Side-chain edits in a minibinder against a Bradyrhizobium protease

The target is a papain-like cysteine protease family protein from an unclassified Bradyrhizobium, possibly a single domain of it.

Target sequence: MALAGFLQPLQPLATAPVNAAPAAGAAPTLAAVALTDFIVTPQEQAEWCWAAVSSSVGNFYGQASWTQCAVASAELTPLNCCGDAAAGDCNKPWRLDTALRSVGHFDRMTSASLAFDAVQAEINARRPVGCRIAWAGGGAHFVALGGWLIAGNGTQYVDVRDSFYGPTRKRFVDLVSAYKSPGDEWSHSYFTTDRAIAVAAAPSPDSDSPISA

Starting minibinder sequence: QGSSSSFNFYALKQELAEEVKEMRASMPEEELEEEIVELFRELLREEGGNLSPNALRLMARKLADEAGDEAFSQEVIAELQEVLEEYLAAQQ

The predicted pose of the binder on its target:
């Protein structure tokens, strides 16, 4: 029941006088907000979900232009990740919180998933949210949220911007605990900010340990 | 490190995804699953040393996603995960 109502098909605006009970089959969207100008680019290296998400957030806010290799170079000094080291020493798991800080748009992280209304609050304020997905079989992956939708039957969805798998719309409950398979866990959340980090501001360690993906 | 590599992860992902799309267009699901499993075994043989276990899991899930609808994709990824665990155990 839950998925069919937001995907297909849309009812046209009817101007015909008498003709219709609403067509069976499609539930209307009750509400939605999407950051259509927030694009997460495909990750250029096997381990660079953190570089792709952070550079894409930086480019979304638009104070500076970022490439994935530029973020990786900033994080992995003294390596030049825009050269031969990209596929080598730079191609490794890394932290999204420090990468978001390097592009100037990190706010804070938590060691938990968010409630749906907290996701709505961030998206409504035009702030993408980073997510760490801990795979059930080990390892992890970073994605970002760029939208939400409530279907007519009440089902909650999020627009996931994924540098590996591409953009997709997931049921919110599936993002939390079954992103690709049952037991995949949304383990950490990363808040972004439109405010540039002032030169005098120093990163604070989060009481929850930063985790790589 | 990097000694023989002109390795291009993005190109590899795109090539494999396109190959699954082509296979999906040309064969029924019973044959498709077997062919995807063989494609993944070939990936492990040829590129397993260039990809971390996490990258290999991501690739397996990508191939399964390209294979079909959610139910079929879950069947495919379960089998690819078994293949991957066998491969990783053999690398110990």
């Amino acid at each position: 029941m839950a998925l069919a109502g937001f995907l297909q098909p849309l009812q046209p605006l009817a101007t015909a006088p008498v003709n219709a009970a609403p067509a069976a089959g499609a539930a209307p969207t009750l509400a939605a907000v999407a950051l259509t100008d927030f694009i997460v680019t495909p990750q250029e290296q096997a381990e660079w979900c953190w570089a792709a998400v952070s550079s894409s957030v930086g480019n979304f806010y638009g104070q500076a232009s970022w490439t994935q290799c530029a973020v990786a170079s900033a994080e992995l000094t003294p390596l030049n990740c825009c050269g031969d080291a990209a596929a080598g020493d730079c191609n490794k798991p890394w932290r999204l919180d420090t990468a978001l800080r390097s592009v100037g748009h990190f706010d804070r992280m938590t060691s938990a998933s968010l409630a749906f209304d907290a996701v709505q609050a961030e998206i409504n304020a035009r702030r993408p949210v980073g997510c760490r997905i801990a795979w059930a079989g080990g390892g992890a992956h970073f994605v970002a949220l760029g939208g939400w939708l409530i279907a007519g039957n009440g089902t909650q969805y999020v627009d996931v911007r994924d540098s590996f798998y591409g953009p997709t719309r997931k049921r919110f409950v599936d993002l939390v605990s079954a992103y690709k398979s049952p037991g995949d866990e949304w383990s950490h959340s990363y808040f972004t900010t439109d405010r540039a980090i002032a030169v005098a501001a120093a990163p604070s360690p989060d009481s929850d340990s930063p985790i790589s993906a | 490190q990097g000694s023989s590599s002109s390795f291009n992860f993005y190109a590899l992902k795109q090539e494999l995804a396109e190959e699954v799309k082509e296979m999906r267009a040309s064969m029924p699901e019973e044959e498709l699953e077997e062919e995807i499993v063989e494609l993944f075994r070939e990936l492990l043989r040829e590129e397993g040393g260039n990809l971390s276990p996490n990258a290999l899991r991501l690739m397996a899930r990508k191939l399964a996603d390209e294979a079909g609808d959610e139910a079929f994709s879950q069947e495919v990824i379960a089998e690819l995960q078994e293949v991957l665990e066998e491969y990783l155990a053999a690398q110990q």

Every structure and binding effect described here is predicted by computation rather than measured.

The first candidate, Y10K/L58M/Q74Y, is computed to bind more weakly than the starting design. In that design, binder Tyr10 in helix 1 rests on target Pro42, and binder Gln74 in helix 4 hydrogen-bonds to the backbone of target Lys180. Binder Leu58, in helix 3, sits among target Trp135, His141, Phe164 and Tyr165. The candidate cannot be placed reliably on the target, so its contacts do not reveal which edit is responsible. The starting design remains the running best.

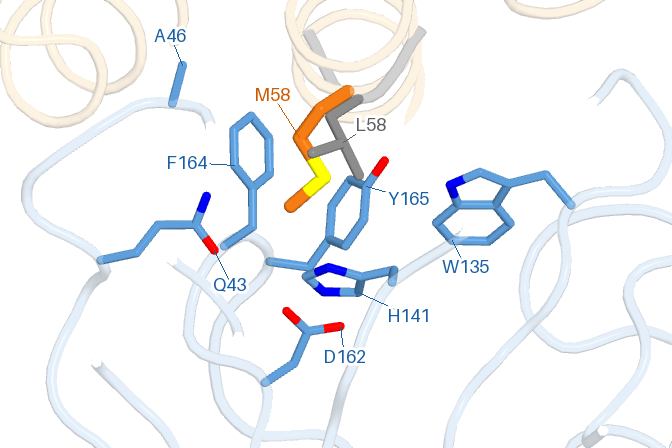
L58M, overlaid on the earlier pose near target Trp135, His141, Phe164 and Tyr165, with the old side chain gray, the new one orange and target residues blue. Dashes in these pictures mark polar contacts in a single prediction; the discussion ignores those that don't recur across predictions.

With A55R/L58F/R61L, predicted affinity worsens. In helix 3, the binder's Ala55 only grazes target Ala46 and Glu47, while its Arg61 lies against target Trp135, Tyr165 and Lys180 and forms a salt bridge with Asp184. Larger side chains at 55 and 58 might crowd the interface, but no dependable pose emerges and the edits cannot be separated.

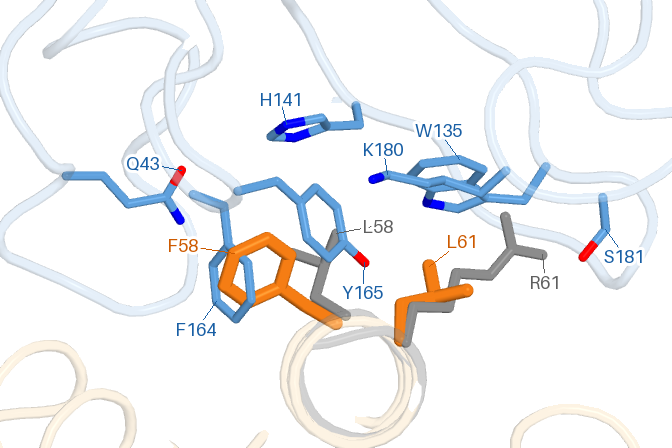
L58F and R61L, overlaid on the earlier pose beside target Trp135, His141, Phe164, Tyr165 and Lys180.

The candidate Y10E is classed by the prediction as affinity-reducing. It replaces the binder ring that covers target Pro42 with a short acidic side chain, and its placement is uncertain. Glutamate plausibly offers the proline too little nonpolar surface, and its charge may be unwelcome near target Glu44.

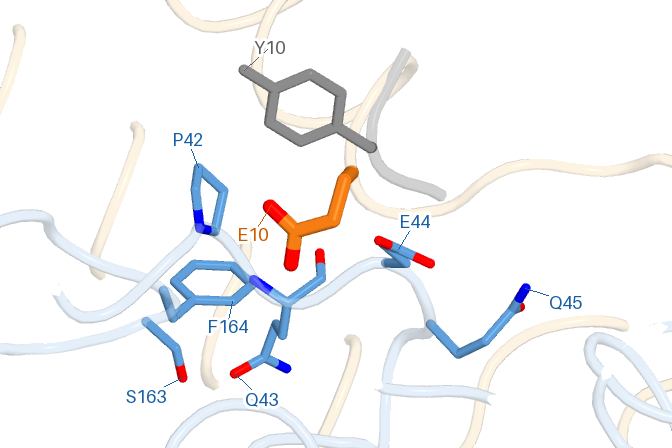
Y10E, overlaid on the earlier pose near target Pro42, Glu44 and Phe164.

Given R61Y, the model expects greatly improved binding. Binder Tyr61 keeps the arginine's packing against target Trp135, Tyr165 and Lys180 but gives up the salt bridge with Asp184. Elsewhere, binder Arg57 gains packing on target Trp135 and Gly137, and binder Glu70 pairs with target Arg171. A flat, fairly rigid ring appears to suit these aromatic neighbors better than a flexible charged chain does. This candidate becomes the running best.

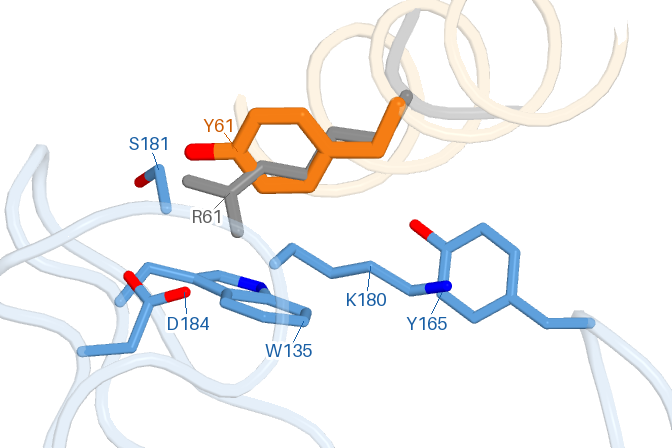
R61Y among target Trp135, Tyr165, Lys180 and Asp184.

For S52N, the computed result is much weaker binding. Ser52, in the binder loop before helix 3, hydrogen-bonds to target Glu47, whereas the asparagine version has no trustworthy pose. Asparagine can also donate hydrogen bonds, so the loss suggests that this site depends on the small size and short reach of serine.

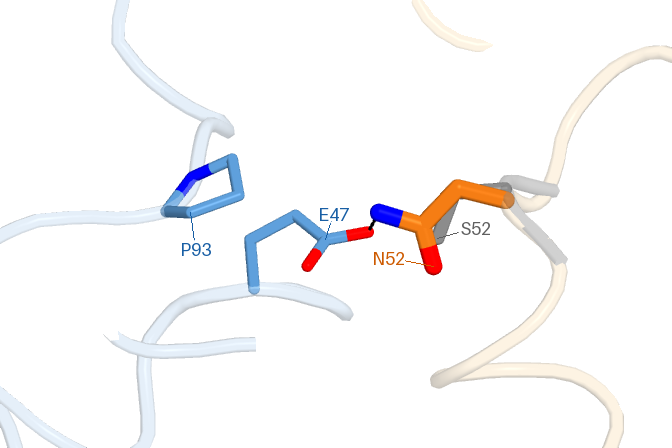
S52N beside target Glu47 and Pro93.

Predicted affinity falls with F9L. In helix 1, binder Phe9 spans target Gln45, Ala46 and Phe164. Leucine retains the contacts with Ala46 and Phe164 but no longer reaches Gln45, so it probably covers this patch less completely than the broad ring does.

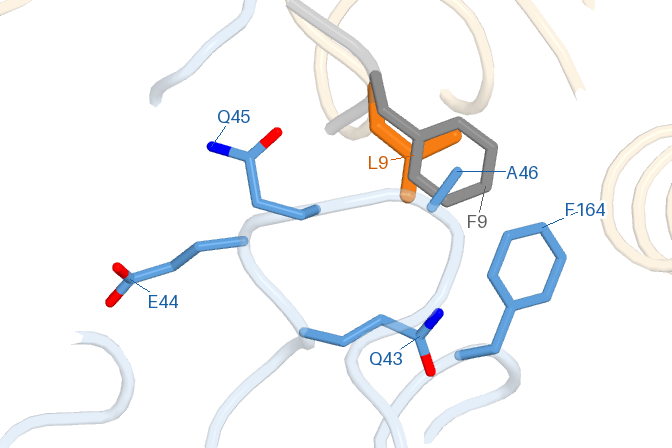
F9L near target Gln45, Ala46 and Phe164.

At the same position, F9W is predicted to be strongly affinity-reducing. Tryptophan touches the same target residues as phenylalanine, but the binder shifts and its Glu70 loses the salt bridge with target Arg171. The larger ring seems to fit only by displacing the binder. With both a smaller and a larger replacement faring worse, phenylalanine looks well matched to the space.

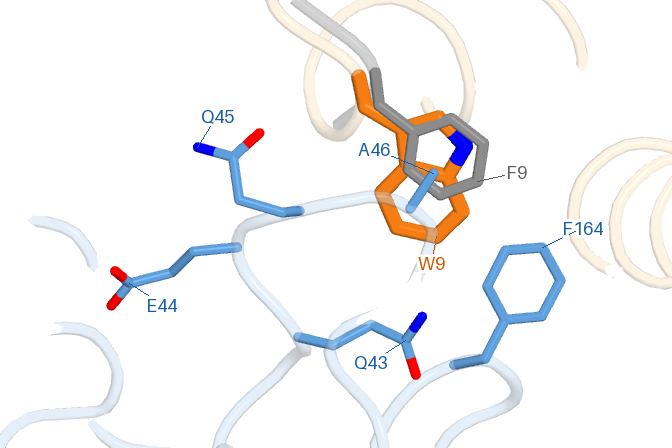
F9W against target Gln45, Ala46 and Phe164.

With R57E, the model expects sharply diminished binding. In the running best, Arg57 of binder helix 3 lies along target Trp135 and Gly137 and hydrogen-bonds to the backbone of Gly137 and Gly138. Glutamate is shorter and cannot donate hydrogen bonds to backbone carbonyls, which may explain why the candidate finds no clear position on the target.

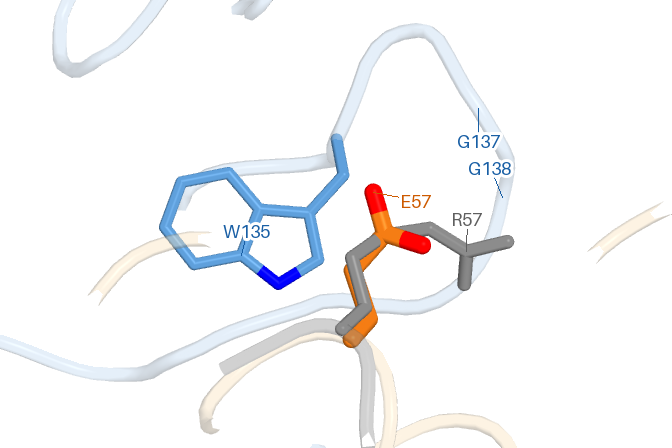
R57E near target Trp135, Gly137 and Gly138.

Weaker binding is computed for Y61M/E70D/I77T. Binder Met61 still meets target Trp135 and Tyr165 but loses Lys180. In binder helix 4, the shorter Asp70 fails to keep the salt bridge with target Arg171, and Thr77 brushes only target Ser181, where isoleucine also brushed Lys180. The pose moves, bringing binder Ala11 onto target Phe6 and breaking the hydrogen bond from binder Gln74 to the Lys180 backbone. A looser hold around Lys180 and Arg171 is a plausible cause, though no single edit can be blamed.

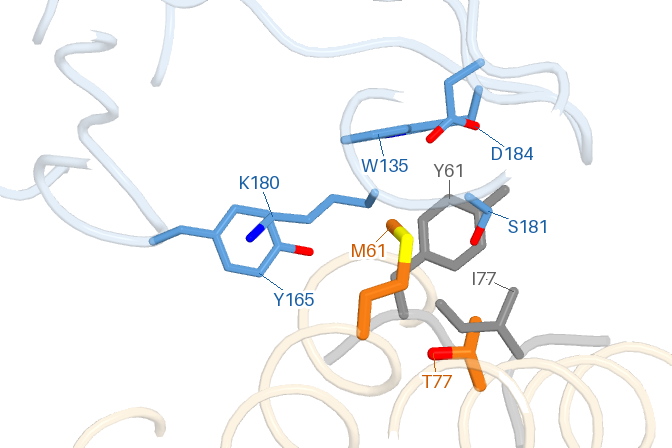
Y61M and I77T near target Trp135, Tyr165, Lys180 and Ser181.

Affinity is predicted to decline with L51M. Leucine and methionine at this binder loop position both make only glancing contact with target Ala46, so the contacts do not explain the difference.

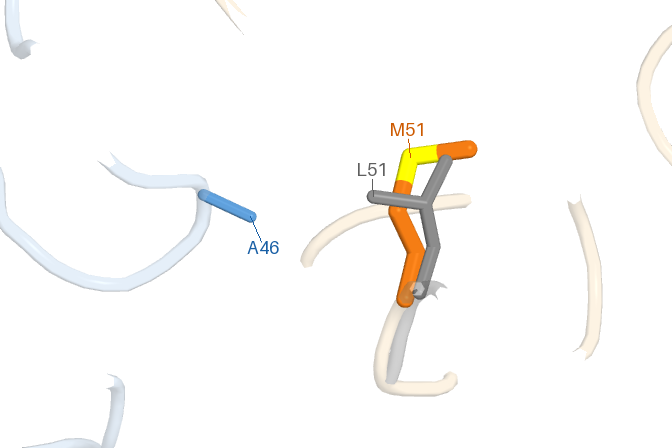
L51M beside target Ala46, with the old binder overlaid on the new pose.

The prediction classes K13S as affinity-enhancing. Lys13, in binder helix 1, both packs against target Phe164 and hydrogen-bonds to its backbone, while serine keeps only the packing. Binder Lys62 now bonds to that backbone instead, and binder Tyr10 gains contact with Phe164, although binder Phe9 loses target Gln45. The smaller side chain may leave room for its neighbors to close around Phe164. The running best now carries R61Y/K13S.

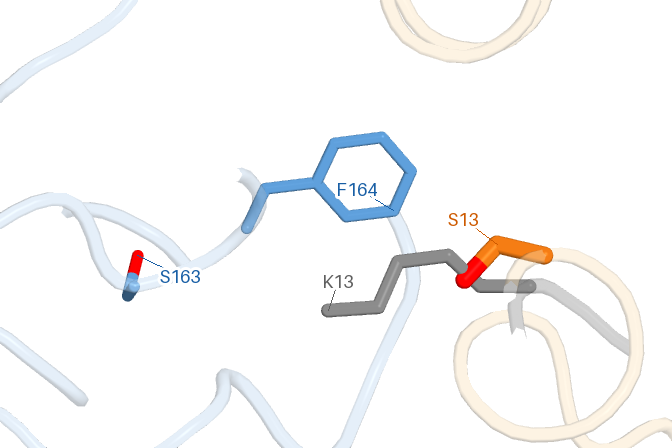
K13S next to target Ser163 and Phe164.

Given K62L, far poorer binding is expected. Leucine in this helix 3 position preserves the packing on target Phe164 and Tyr165 but cannot form lysine's hydrogen bond to the Phe164 backbone. The binder shifts and its Tyr10 leaves Phe164. Its Glu70 also moves away from the like charge of target Asp174, a relief that seemingly does not compensate. The lysine's amino group probably helps fix the binder in place.

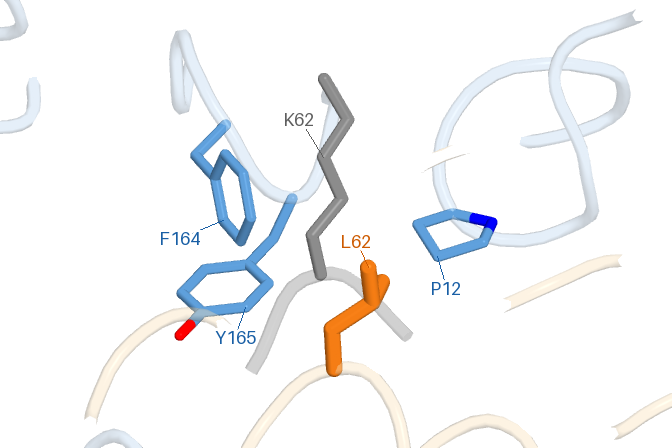
K62L among target Pro12, Phe164 and Tyr165.

The candidate S5K/E15A/E19R is computed to bind less tightly. None of the original binder residues contacts the target steadily, and the new Lys5 does not either. In helix 1, Ala15 skims target Leu7 and Leu10, and Arg19 skims target Phe6. Binder Phe9 regains target Gln45 while binder Tyr10 loses target Phe164. These small exchanges offer no clear explanation for the decline.

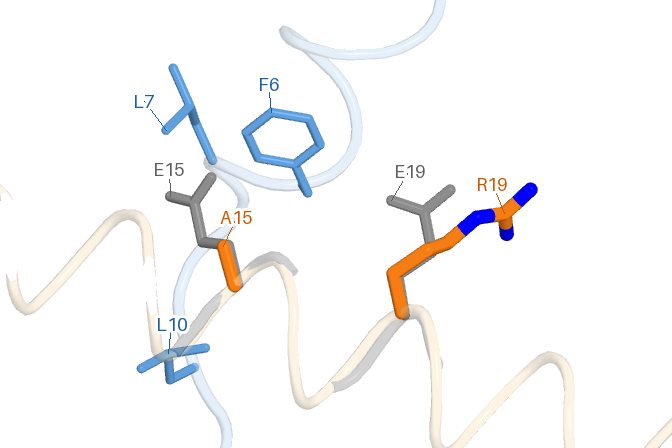
E15A and E19R near target Phe6, Leu7 and Leu10, with the old binder overlaid on the new pose.

With Y10R/S26V/L58M, predicted affinity improves greatly. Binder Arg10 keeps tyrosine's contact with target Pro42 but not with Phe164, and binder position 26 remains without a steady target contact. Binder Met58 reaches target Trp135, which leucine no longer contacts in the running best, while retaining His141, Phe164, Tyr165 and a backbone hydrogen bond to Tyr165. The binder also gains packing of Phe9 on target Gln45, Asn54 on Gly139 and Met59 on Phe164.

Flexible methionine may adapt well to this aromatic cluster, and arginine's long chain may cover the proline adequately. However, no edit is isolated, and L58M also appears in the weaker first candidate, so any benefit may depend on the accompanying residues. All three edits enter the running best.

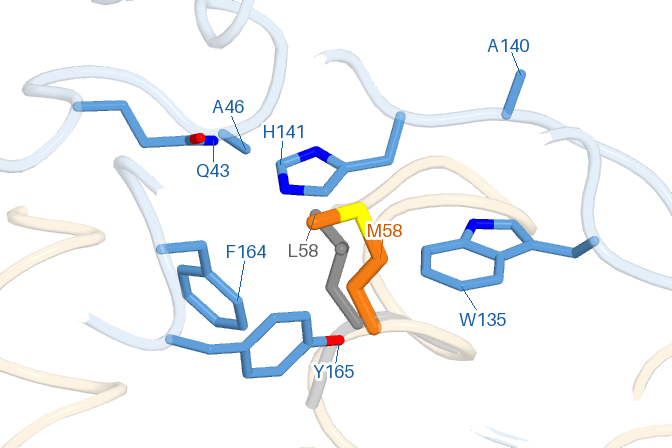
L58M among target Trp135, His141, Phe164 and Tyr165.

The combination S3F/L51W/K62R is predicted to be affinity-reducing. Binder position 3 has no stable target contact before or after, and binder Trp51 loses leucine's light touch on target Ala46. Binder Arg62 still lies against target Phe164 and Tyr165 but lacks the backbone hydrogen bond, and binder Met59 leaves Phe164. Losing that bond echoes K62L and suggests that positive charge alone is insufficient, although the other edits may contribute.

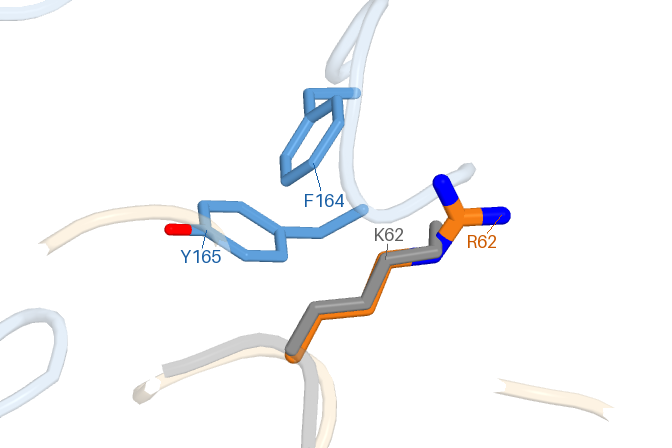
K62R beside target Phe164 and Tyr165.

Given R57A/M58A/E85K, the model expects much weaker binding. The alanines remove the binder side chains that bond to the backbone of target Gly137 and Gly138 and fill the aromatic cluster, whereas binder Glu85 in helix 4 only grazes Gly137. No reliable pose remains. The truncations are the likelier cause, consistent with R57E, but their effects are not separated here.

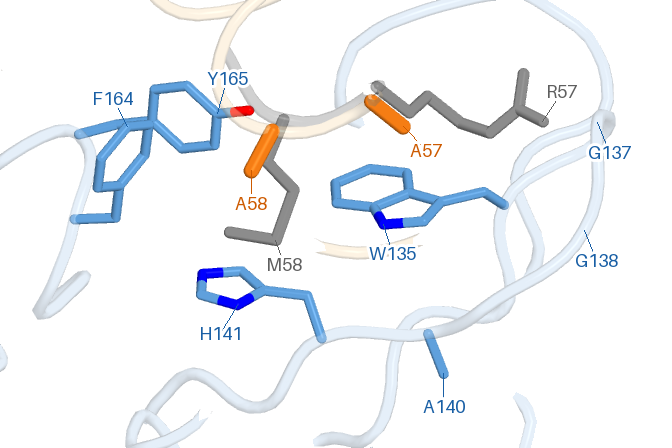
R57A and M58A near target Trp135, Gly137, Gly138, His141, Phe164 and Tyr165.

The best design overall carries Y10R/K13S/S26V/L58M/R61Y. It is predicted to bind far better than the starting design, and its interface is modelled with confidence.

Final sequence: QGSSSSFNFRALSQELAEEVKEMRAVMPEEELEEEIVELFRELLREEGGNLSPNALRMMAYKLADEAGDEAFSQEVIAELQEVLEEYLAAQQ

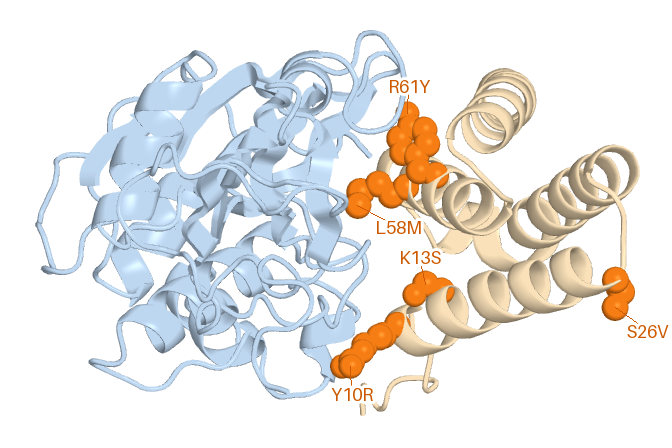
The final complex, with the target pale blue, the binder pale orange and side chains that differ from the start as orange spheres.

The predictions favor a binder whose helix 3 covers target Trp135, His141, Phe164 and Tyr165, with tyrosine at 61 and a flexible hydrophobic residue at 58, methionine in the best combination. In helix 1, they favor phenylalanine at 9, a small residue at 13 and a side chain at 10 that can cover target Pro42. Polar contacts appear to need a particular reach: binder Ser52 to target Glu47, Arg57 to the Gly137 and Gly138 backbone, and Lys62 to the Phe164 backbone. The best design also retains hydrogen bonds from binder Asn54 to target Trp135 and Ala140 and from Gln74 to Lys180, along with salt bridges from Asp65 to Lys180 and Glu70 to Arg171, though none is tested alone. The predictions disfavor glutamate at 10 or 57, leucine or tryptophan at 9, asparagine at 52, methionine at 51, and replacements at 62 that give up the hydrogen bond to the target backbone.